Biochemist: The target is a bacterial DUF4242 domain-containing protein.

Target sequence: MPLYIIERNFAEQLELDDHAVVSISKINGDVGVNWLFSFLSADKRKTYCLYEAKDPESIREAARRANVPADKIVEVSQAFGASMVALQAAGVAKVAA

Starting minibinder: SRRLIRELDRLLDEFYEVSRRLRRILGPKAQFFIIFIYDPRTGEVSHEFMTNFKGERLSGEAERLLRELKRLAREIARTIKKIMN

Computed backbone of the complex, before any changes:
């Protein structure tokens, strides 16, 4: 299945508790998407998630059920592209600028 | 450095490969993932490895793959910390 990076922008600082993580994981399993990793930005208002999914619509369905944003969904061809996007989310891009 | 970025890419590829193998054993609804948090004030990268499968009777191969995912999660976090500091 293809890989996707998902940018999610939250209106409030995100607090991920274990219950929310378990609930999102169940939804992902039911929809048939695979959660690989998430980066939480330093200001806690943004996540970059790497998912394996059949298509972007399954990612949007999982997001809808979990009541989380899916503001940008970008297909990546391999983990190299995903690692570069994850590093940008973690702040490596501002060092390079 | 380019060396650390290549290492990160290799570790993420391994994590992806091992997670696919483990899912073939545990079923298509099994989830294995890492949550990373970077604290710019301390330079620390924290991580948590999560799964929705709590098989009490994991086979030797499934147990080995699960341990490998946890090891890879630690190495990925370490590598990110080196890149960012």
């Amino acid at each position: 299945m293809p890989l996707y990076i998902i940018e999610r922008n939250f209106a409030e600082q995100l607090e991920l508790d274990d219950h929310a993580v378990v609930s999102i994981s169940k939804i992902n399993g039911d929809v048939g998407v695979n959660w690989l990793f998430s980066f939480l930005s330093a200001d806690k208002r943004k996540t970059y998630c790497l998912y394996e999914a059949k298509d972007p619509e399954s990612i949007r369905e999982a997001a809808r059920r979990a009541n989380v944003p899916a503001d940008k969904i970008v297909e990546v061809s391999q983990a190299f592209g995903a690692s570069m996007v994850a590093l940008q989310a973690a702040g490596v891009a501002k060092v390079a600028a | 450095s380019r060396r650390l970025i290549r290492e990160l890419d290799r570790l993420l590829d391994e994590f992806y490969e091992v997670s696919r193998r483990l899912r073939r054993i545990l079923g298509p609804k099994a989830q294995f993932f890492i949550i990373f948090i970077y604290d710019p004030r301390t330079g620390e990268v924290s991580h948590e490895f999560m799964t929705n499968f709590k098989g009490e009777r994991l086979s030797g191969e499934a147990e080995r793959l699960l341990r490998e995912l946890k090891r890879l999660a630690r190495e990925i976090a370490r590598t990110i910390k080196k890149i960012m500091n």

Structural biologist: Every structure and outcome here comes from computational prediction, with nothing measured at the bench.

Biochemist: Any binding penalty from changing the binder's isoleucine 37 to histidine?

Structural biologist: None; it's a predicted bonus, and this variant becomes the reference. Ile37, on the binder's first strand, only grazes target Leu40. Histidine nestles against target Leu40, Ala42 and Lys44 and hydrogen-bonds to the backbone of Ser41 and Ala42. A polar ring probably suits this loop's exposed backbone.

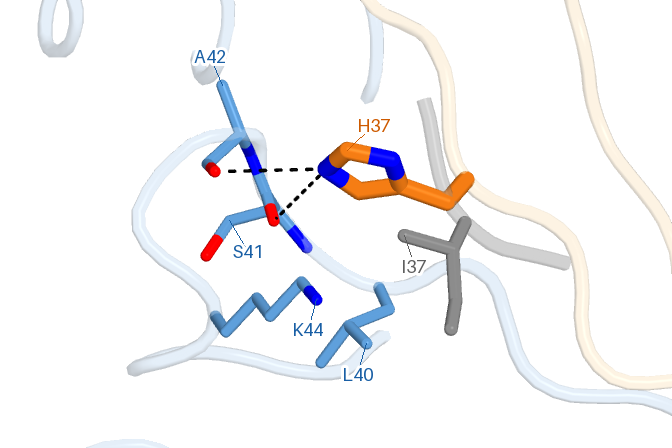
Isoleucine 37 to histidine, old side chain gray and new orange, with target Leu40, Ser41, Ala42 and Lys44 in blue. In every panel, a dashed line is a polar contact in that particular model; the discussion ignores those that don't recur across predictions.

Biochemist: Would isoleucine 34 to alanine with methionine 50 to tyrosine tighten or loosen the grip?

Structural biologist: Tighten it, by prediction, so both carry forward. Binder Ala34 keeps the backbone hydrogen bonds pairing its strand with target Leu36 and Ser38, which need no large side chain. On the second strand, Tyr50 touches target Val21 as methionine does. These contacts don't explain the gain or single out either change.

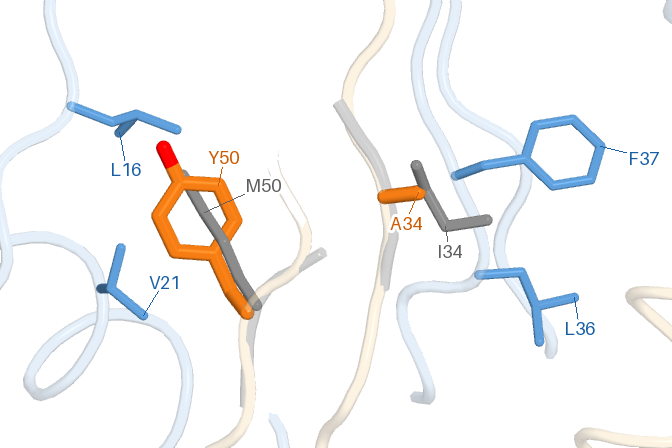
Isoleucine 34 to alanine and methionine 50 to tyrosine, with target Leu16, Val21, Leu36 and Phe37.

Biochemist: Would you expect histidine 37 to tryptophan with asparagine 52 to threonine to help this binder engage?

Structural biologist: No, predicted engagement seems unaffected, so the reference stands. Tryptophan loses target Ala42 but retains Leu40, Lys44 and the bond to Ser41, apparently doing much of histidine's job. In a binder loop, Thr52 keeps target Ser25 and adds Lys26.

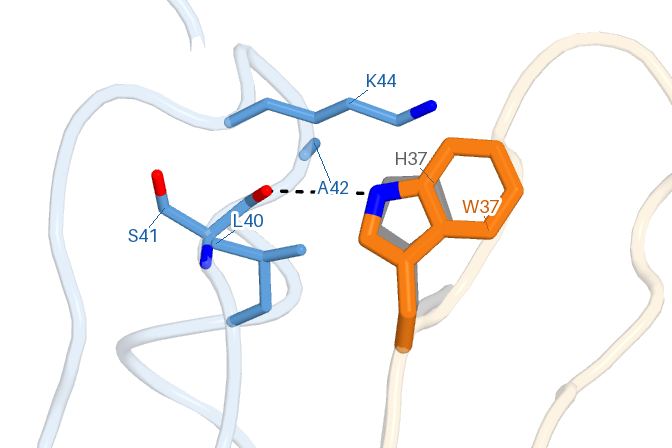
Histidine 37 to tryptophan, with target Leu40, Ser41, Ala42 and Lys44.

Biochemist: Any penalty from tyrosine 16 to leucine with phenylalanine 36 to tryptophan?

Structural biologist: None predicted, and no bonus either, so neither is kept. Leu16, on the binder's first helix, covers target Leu3 and Leu36 as tyrosine does. Binder Trp36 preserves the strand pairing and the contact with target Phe39, adding Phe37. Both seem adequate hydrophobic substitutes.

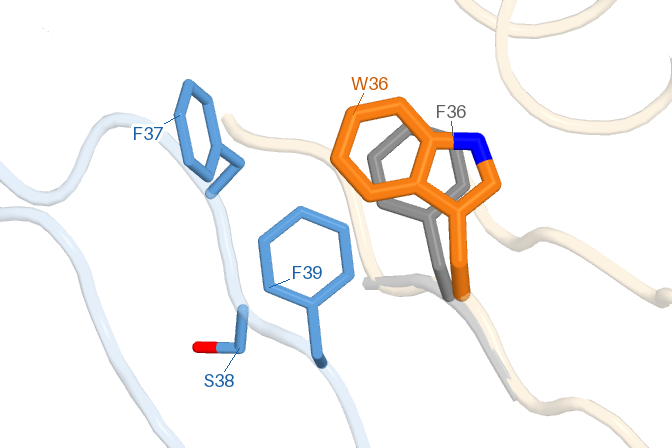
Phenylalanine 36 to tryptophan, with target Phe37, Ser38 and Phe39.

Biochemist: Would phenylalanine 15 to valine with histidine 37 to asparagine tighten or loosen the hold?

Structural biologist: Loosen it greatly, in the model. Binder Phe15 rests on target Phe37, whereas the shorter valine finds no consistent partner. Asparagine bonds to target Leu40's backbone but gives up histidine's contacts with Ser41, Ala42 and Lys44. Losing either ring could account for the drop.

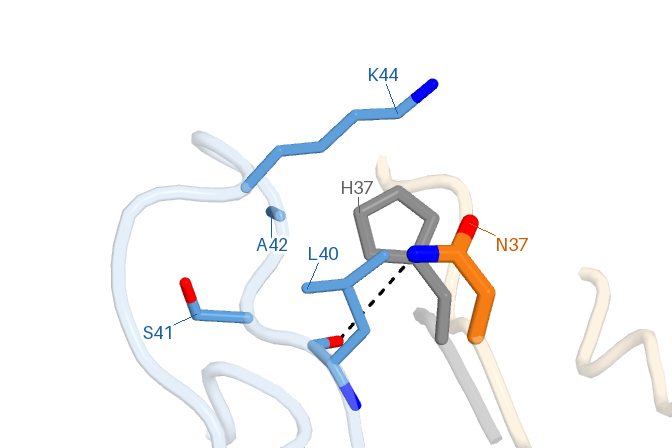
Histidine 37 to asparagine, with target Leu40, Ser41, Ala42 and Lys44.

Biochemist: Should glutamine 31 to methionine help engagement?

Structural biologist: No, it should hinder it severely, and no reliable bound structure emerges. From a binder loop, Gln31 lies against target Ser25 and Asn28 and hydrogen-bonds to Asn34 and the backbone of Val33 and Trp35. Methionine is similar in length but lacks the amide, so those bonds are probably what matters.

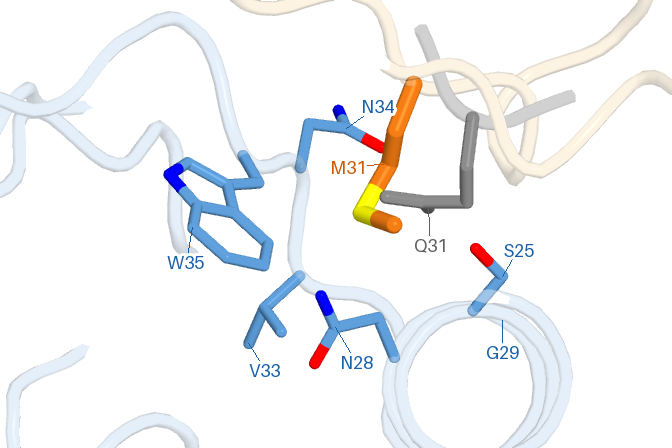
Glutamine 31 to methionine, overlaid on the reference pose, with target Ser25, Asn28, Val33, Asn34 and Trp35.

Biochemist: Any binding cost to aspartate 9 to arginine with arginine 23 to threonine?

Structural biologist: Yes, a large predicted one, with the binder's placement left uncertain. In the reference's first helix, Asp9 touches target Phe80 and hydrogen-bonds to Ser83, while Arg23 bonds to target Asn34. Reversing one charge and shortening the other side chain may unfasten the helix at two points.

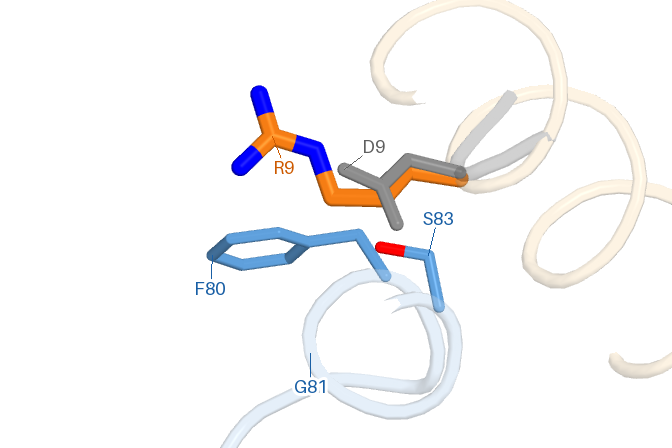
Aspartate 9 to arginine, overlaid on the reference pose, with target Phe80, Gly81 and Ser83.

Biochemist: Would leucine 12 to asparagine with phenylalanine 33 to leucine tighten or loosen the grip?

Structural biologist: Loosen it sharply, by prediction, leaving no trustworthy complex to inspect. Binder Leu12 normally sits among target Phe37, Phe39, Ala82 and Ser83, and binder Phe33 against target Trp35 and Leu36. An amide likely suits the first, largely nonpolar patch poorly, and leucine may underfill the second.

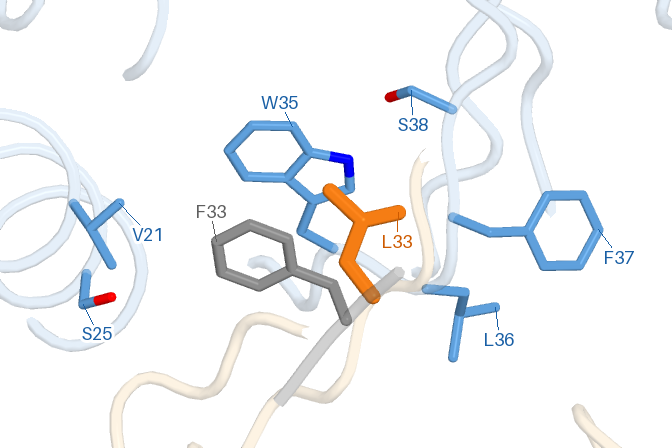
Phenylalanine 33 to leucine, overlaid on the reference pose, with target Val21, Trp35 and Leu36.

Biochemist: Would you expect histidine 37 to tryptophan alone to help?

Structural biologist: No, modelled engagement is about the same, and histidine stays. Tryptophan no longer leans on target Ala42, but it touches Leu40 and Lys44 and keeps both backbone hydrogen bonds. Either ring, each carrying an NH group, seems to serve.

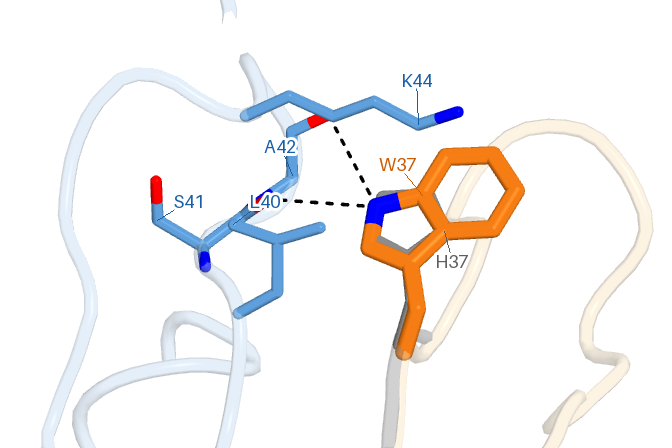
Histidine 37 to tryptophan, beside target Leu40, Ser41, Ala42 and Lys44.

Biochemist: Any penalty from arginine 23 to methionine with lysine 29 to threonine?

Structural biologist: Yes, a heavy one is predicted. Binder Met23 still touches target Asn34 but loses the hydrogen bond. Thr29, in a binder loop, stays against target Gly29 without lysine's bond to that backbone or its salt bridge to Asp30. Mere contact apparently can't replace these polar links, though I can't apportion the loss.

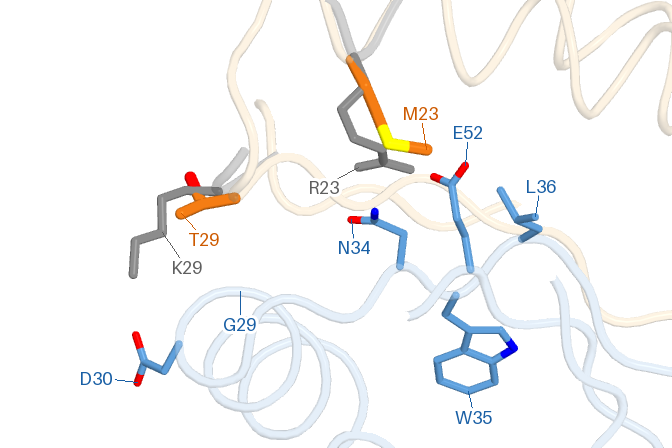
Arginine 23 to methionine and lysine 29 to threonine, with target Gly29, Asp30 and Asn34.

Biochemist: Tighter or looser with aspartate 9 to glutamine and phenylalanine 33 to tyrosine?

Structural biologist: Far looser, by prediction, with no dependable docking arrangement. Glutamine removes the carboxylate beside target Ser83, and tyrosine brings a hydroxyl toward the hydrophobic target residues Trp35 and Leu36. Either could be responsible.

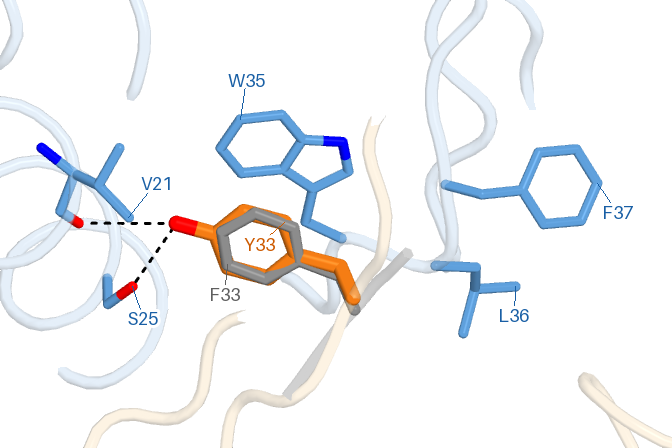
Phenylalanine 33 to tyrosine, overlaid on the reference pose, with target Val21, Trp35 and Leu36.

Biochemist: Should phenylalanine 36 to methionine with histidine 37 to asparagine help the binder engage?

Structural biologist: No, it should hinder engagement. Methionine maintains the strand pairing and touches target Phe39 and now Phe37, although binder Leu12 slips off target Phe39. Asparagine bonds to the backbone of target Leu40 and Ser41 but misses Ala42 and Lys44, hinting that hydrogen bonds alone aren't enough there.

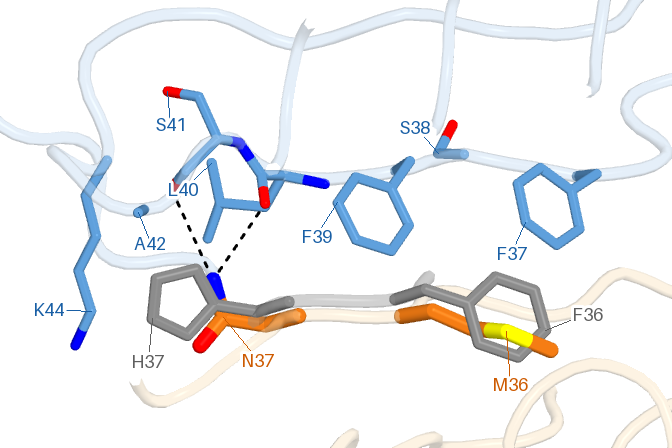
Phenylalanine 36 to methionine and histidine 37 to asparagine, with target Phe37 through Ala42 and Lys44.

Biochemist: Any binding penalty from histidine 37 to alanine?

Structural biologist: Yes, a predicted penalty. Alanine touches only target Leu40, forfeiting Ala42, Lys44 and both hydrogen bonds. As a lone change, it supports the idea that a ring reaching this target loop is valuable.

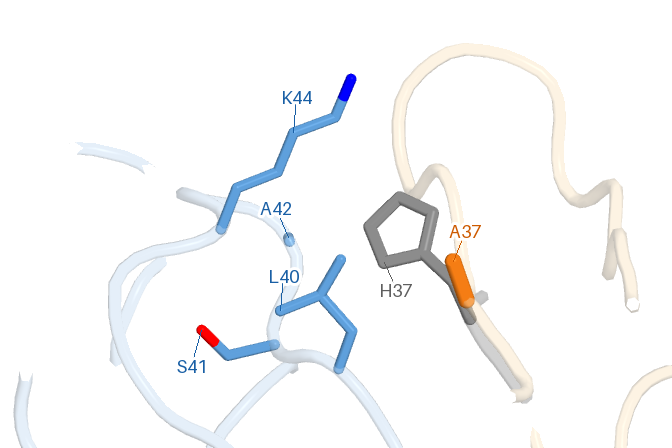
Histidine 37 to alanine, with target Leu40, Ser41, Ala42 and Lys44.

Biochemist: Would alanine 30 to lysine with isoleucine 80 to tyrosine tighten or loosen the grip?

Structural biologist: Tighten it, in the model, and both join the reference. Ile80, on the binder's second helix, touches only target Phe39. Tyrosine keeps that, extends to Ala86 and Ala90, and hydrogen-bonds to Ala86's backbone. Binder loop residue Ala30 just brushes target Asn34, and lysine makes no lasting contact. Tyrosine is thus the likelier contributor, though no variant isolates it.

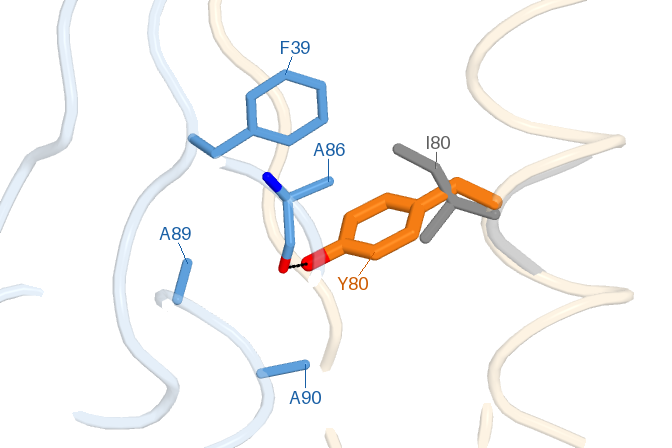
Isoleucine 80 to tyrosine, with target Phe39, Ala86, Ala89 and Ala90.

Biochemist: Would you expect phenylalanine 15 to leucine with arginine 23 to tyrosine to help?

Structural biologist: No, computed engagement seems unaffected, so neither carries forward. Leucine still reaches target Phe37, unlike valine earlier. In this reference, binder Arg23 touches target Asn34, bonds to Trp35's backbone and forms a salt bridge with Glu52. Tyrosine trades that bridge for contact with target Leu36 and keeps the rest, suggesting hydrogen bonding matters more than charge.

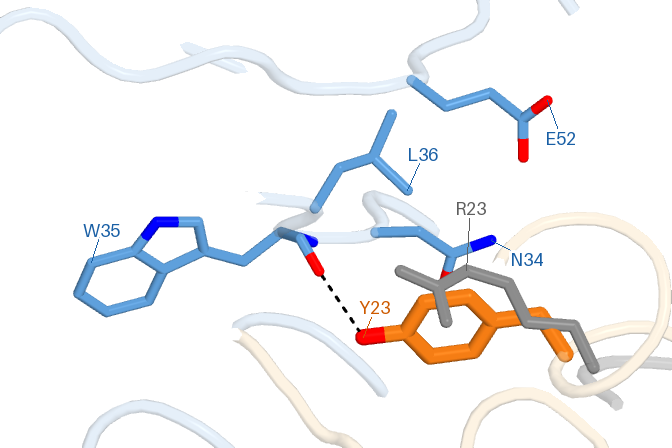
Arginine 23 to tyrosine, with target Asn34, Trp35, Leu36 and Glu52.

Biochemist: Any penalty from tyrosine 16 to isoleucine with proline 28 to arginine?

Structural biologist: None expected, and no bonus, so the reference holds. Binder position 16 shifts from target Leu3, Leu36 and Gln78 to Phe37 and Leu50. Where the loop proline only skims target Gly29, arginine bonds to its backbone and touches Gly32. Gains and losses may cancel.

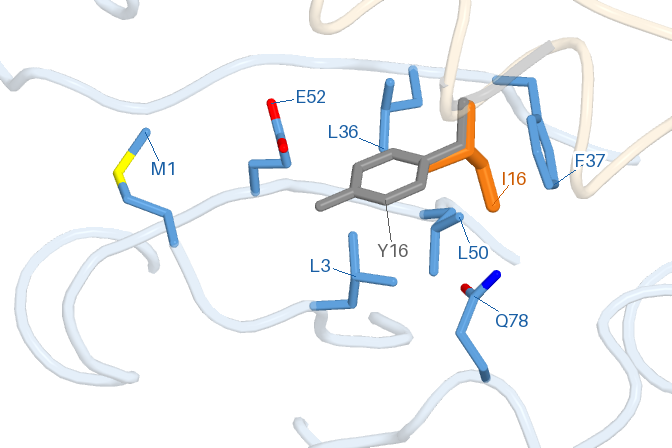
Tyrosine 16 to isoleucine, with target Leu3, Leu36, Phe37, Leu50 and Gln78.

Biochemist: Would phenylalanine 36 to asparagine with asparagine 52 to phenylalanine tighten or loosen the hold?

Structural biologist: Loosen it greatly, by prediction, and the binder finds no convincing position. Asparagine removes the ring resting on target Phe39, where tryptophan and methionine both maintain contact. Phenylalanine may also crowd target Val22 and Ser25, which binder Asn52 touches.

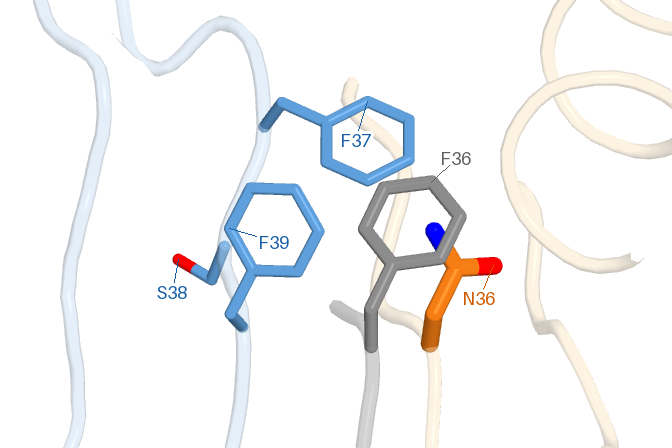
Phenylalanine 36 to asparagine, overlaid on the reference pose, with target Phe37, Ser38 and Phe39.

Biochemist: Which design ranks best overall?

Structural biologist: The one combining Lys30, Ala34, His37, Tyr50 and Tyr80. Its interface is confidently modelled, and its predicted binding is far better than the starting design's.

Its sequence: SRRLIRELDRLLDEFYEVSRRLRRILGPKKQFFAIFHYDPRTGEVSHEFYTNFKGERLSGEAERLLRELKRLAREIARTYKKIMN

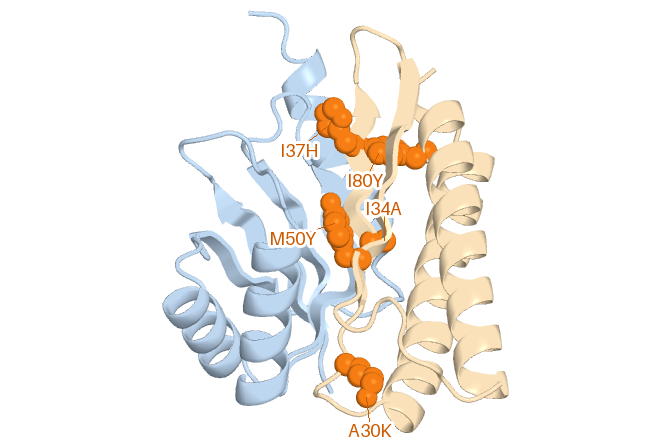
The whole final complex, target pale blue and binder pale orange, with side chains that differ from the start as orange spheres.

Biochemist: So what does this target want from a binder?

Structural biologist: The predictions favor a strand whose backbone, at positions 34 and 36, pairs with target Leu36, Ser38 and Leu40. Along that binder strand, they favor phenylalanine at 33, a large aromatic at 36 and a hydrogen-bonding ring at 37, while alanine suffices at 34. Around it, they favor the binder's Gln31 amide, Asp9, a long hydrogen-bonding side chain at 23, Lys29, hydrophobic bulk at 12, 15 and 16, and tyrosines at 50 and 80.

They argue against shrinking position 37, stripping polar links from 9, 23, 29 or 31, and putting small polar residues against target Phe37 and Phe39. The evidence is cleanest for binder positions 31 and 37, since the rest comes from paired changes.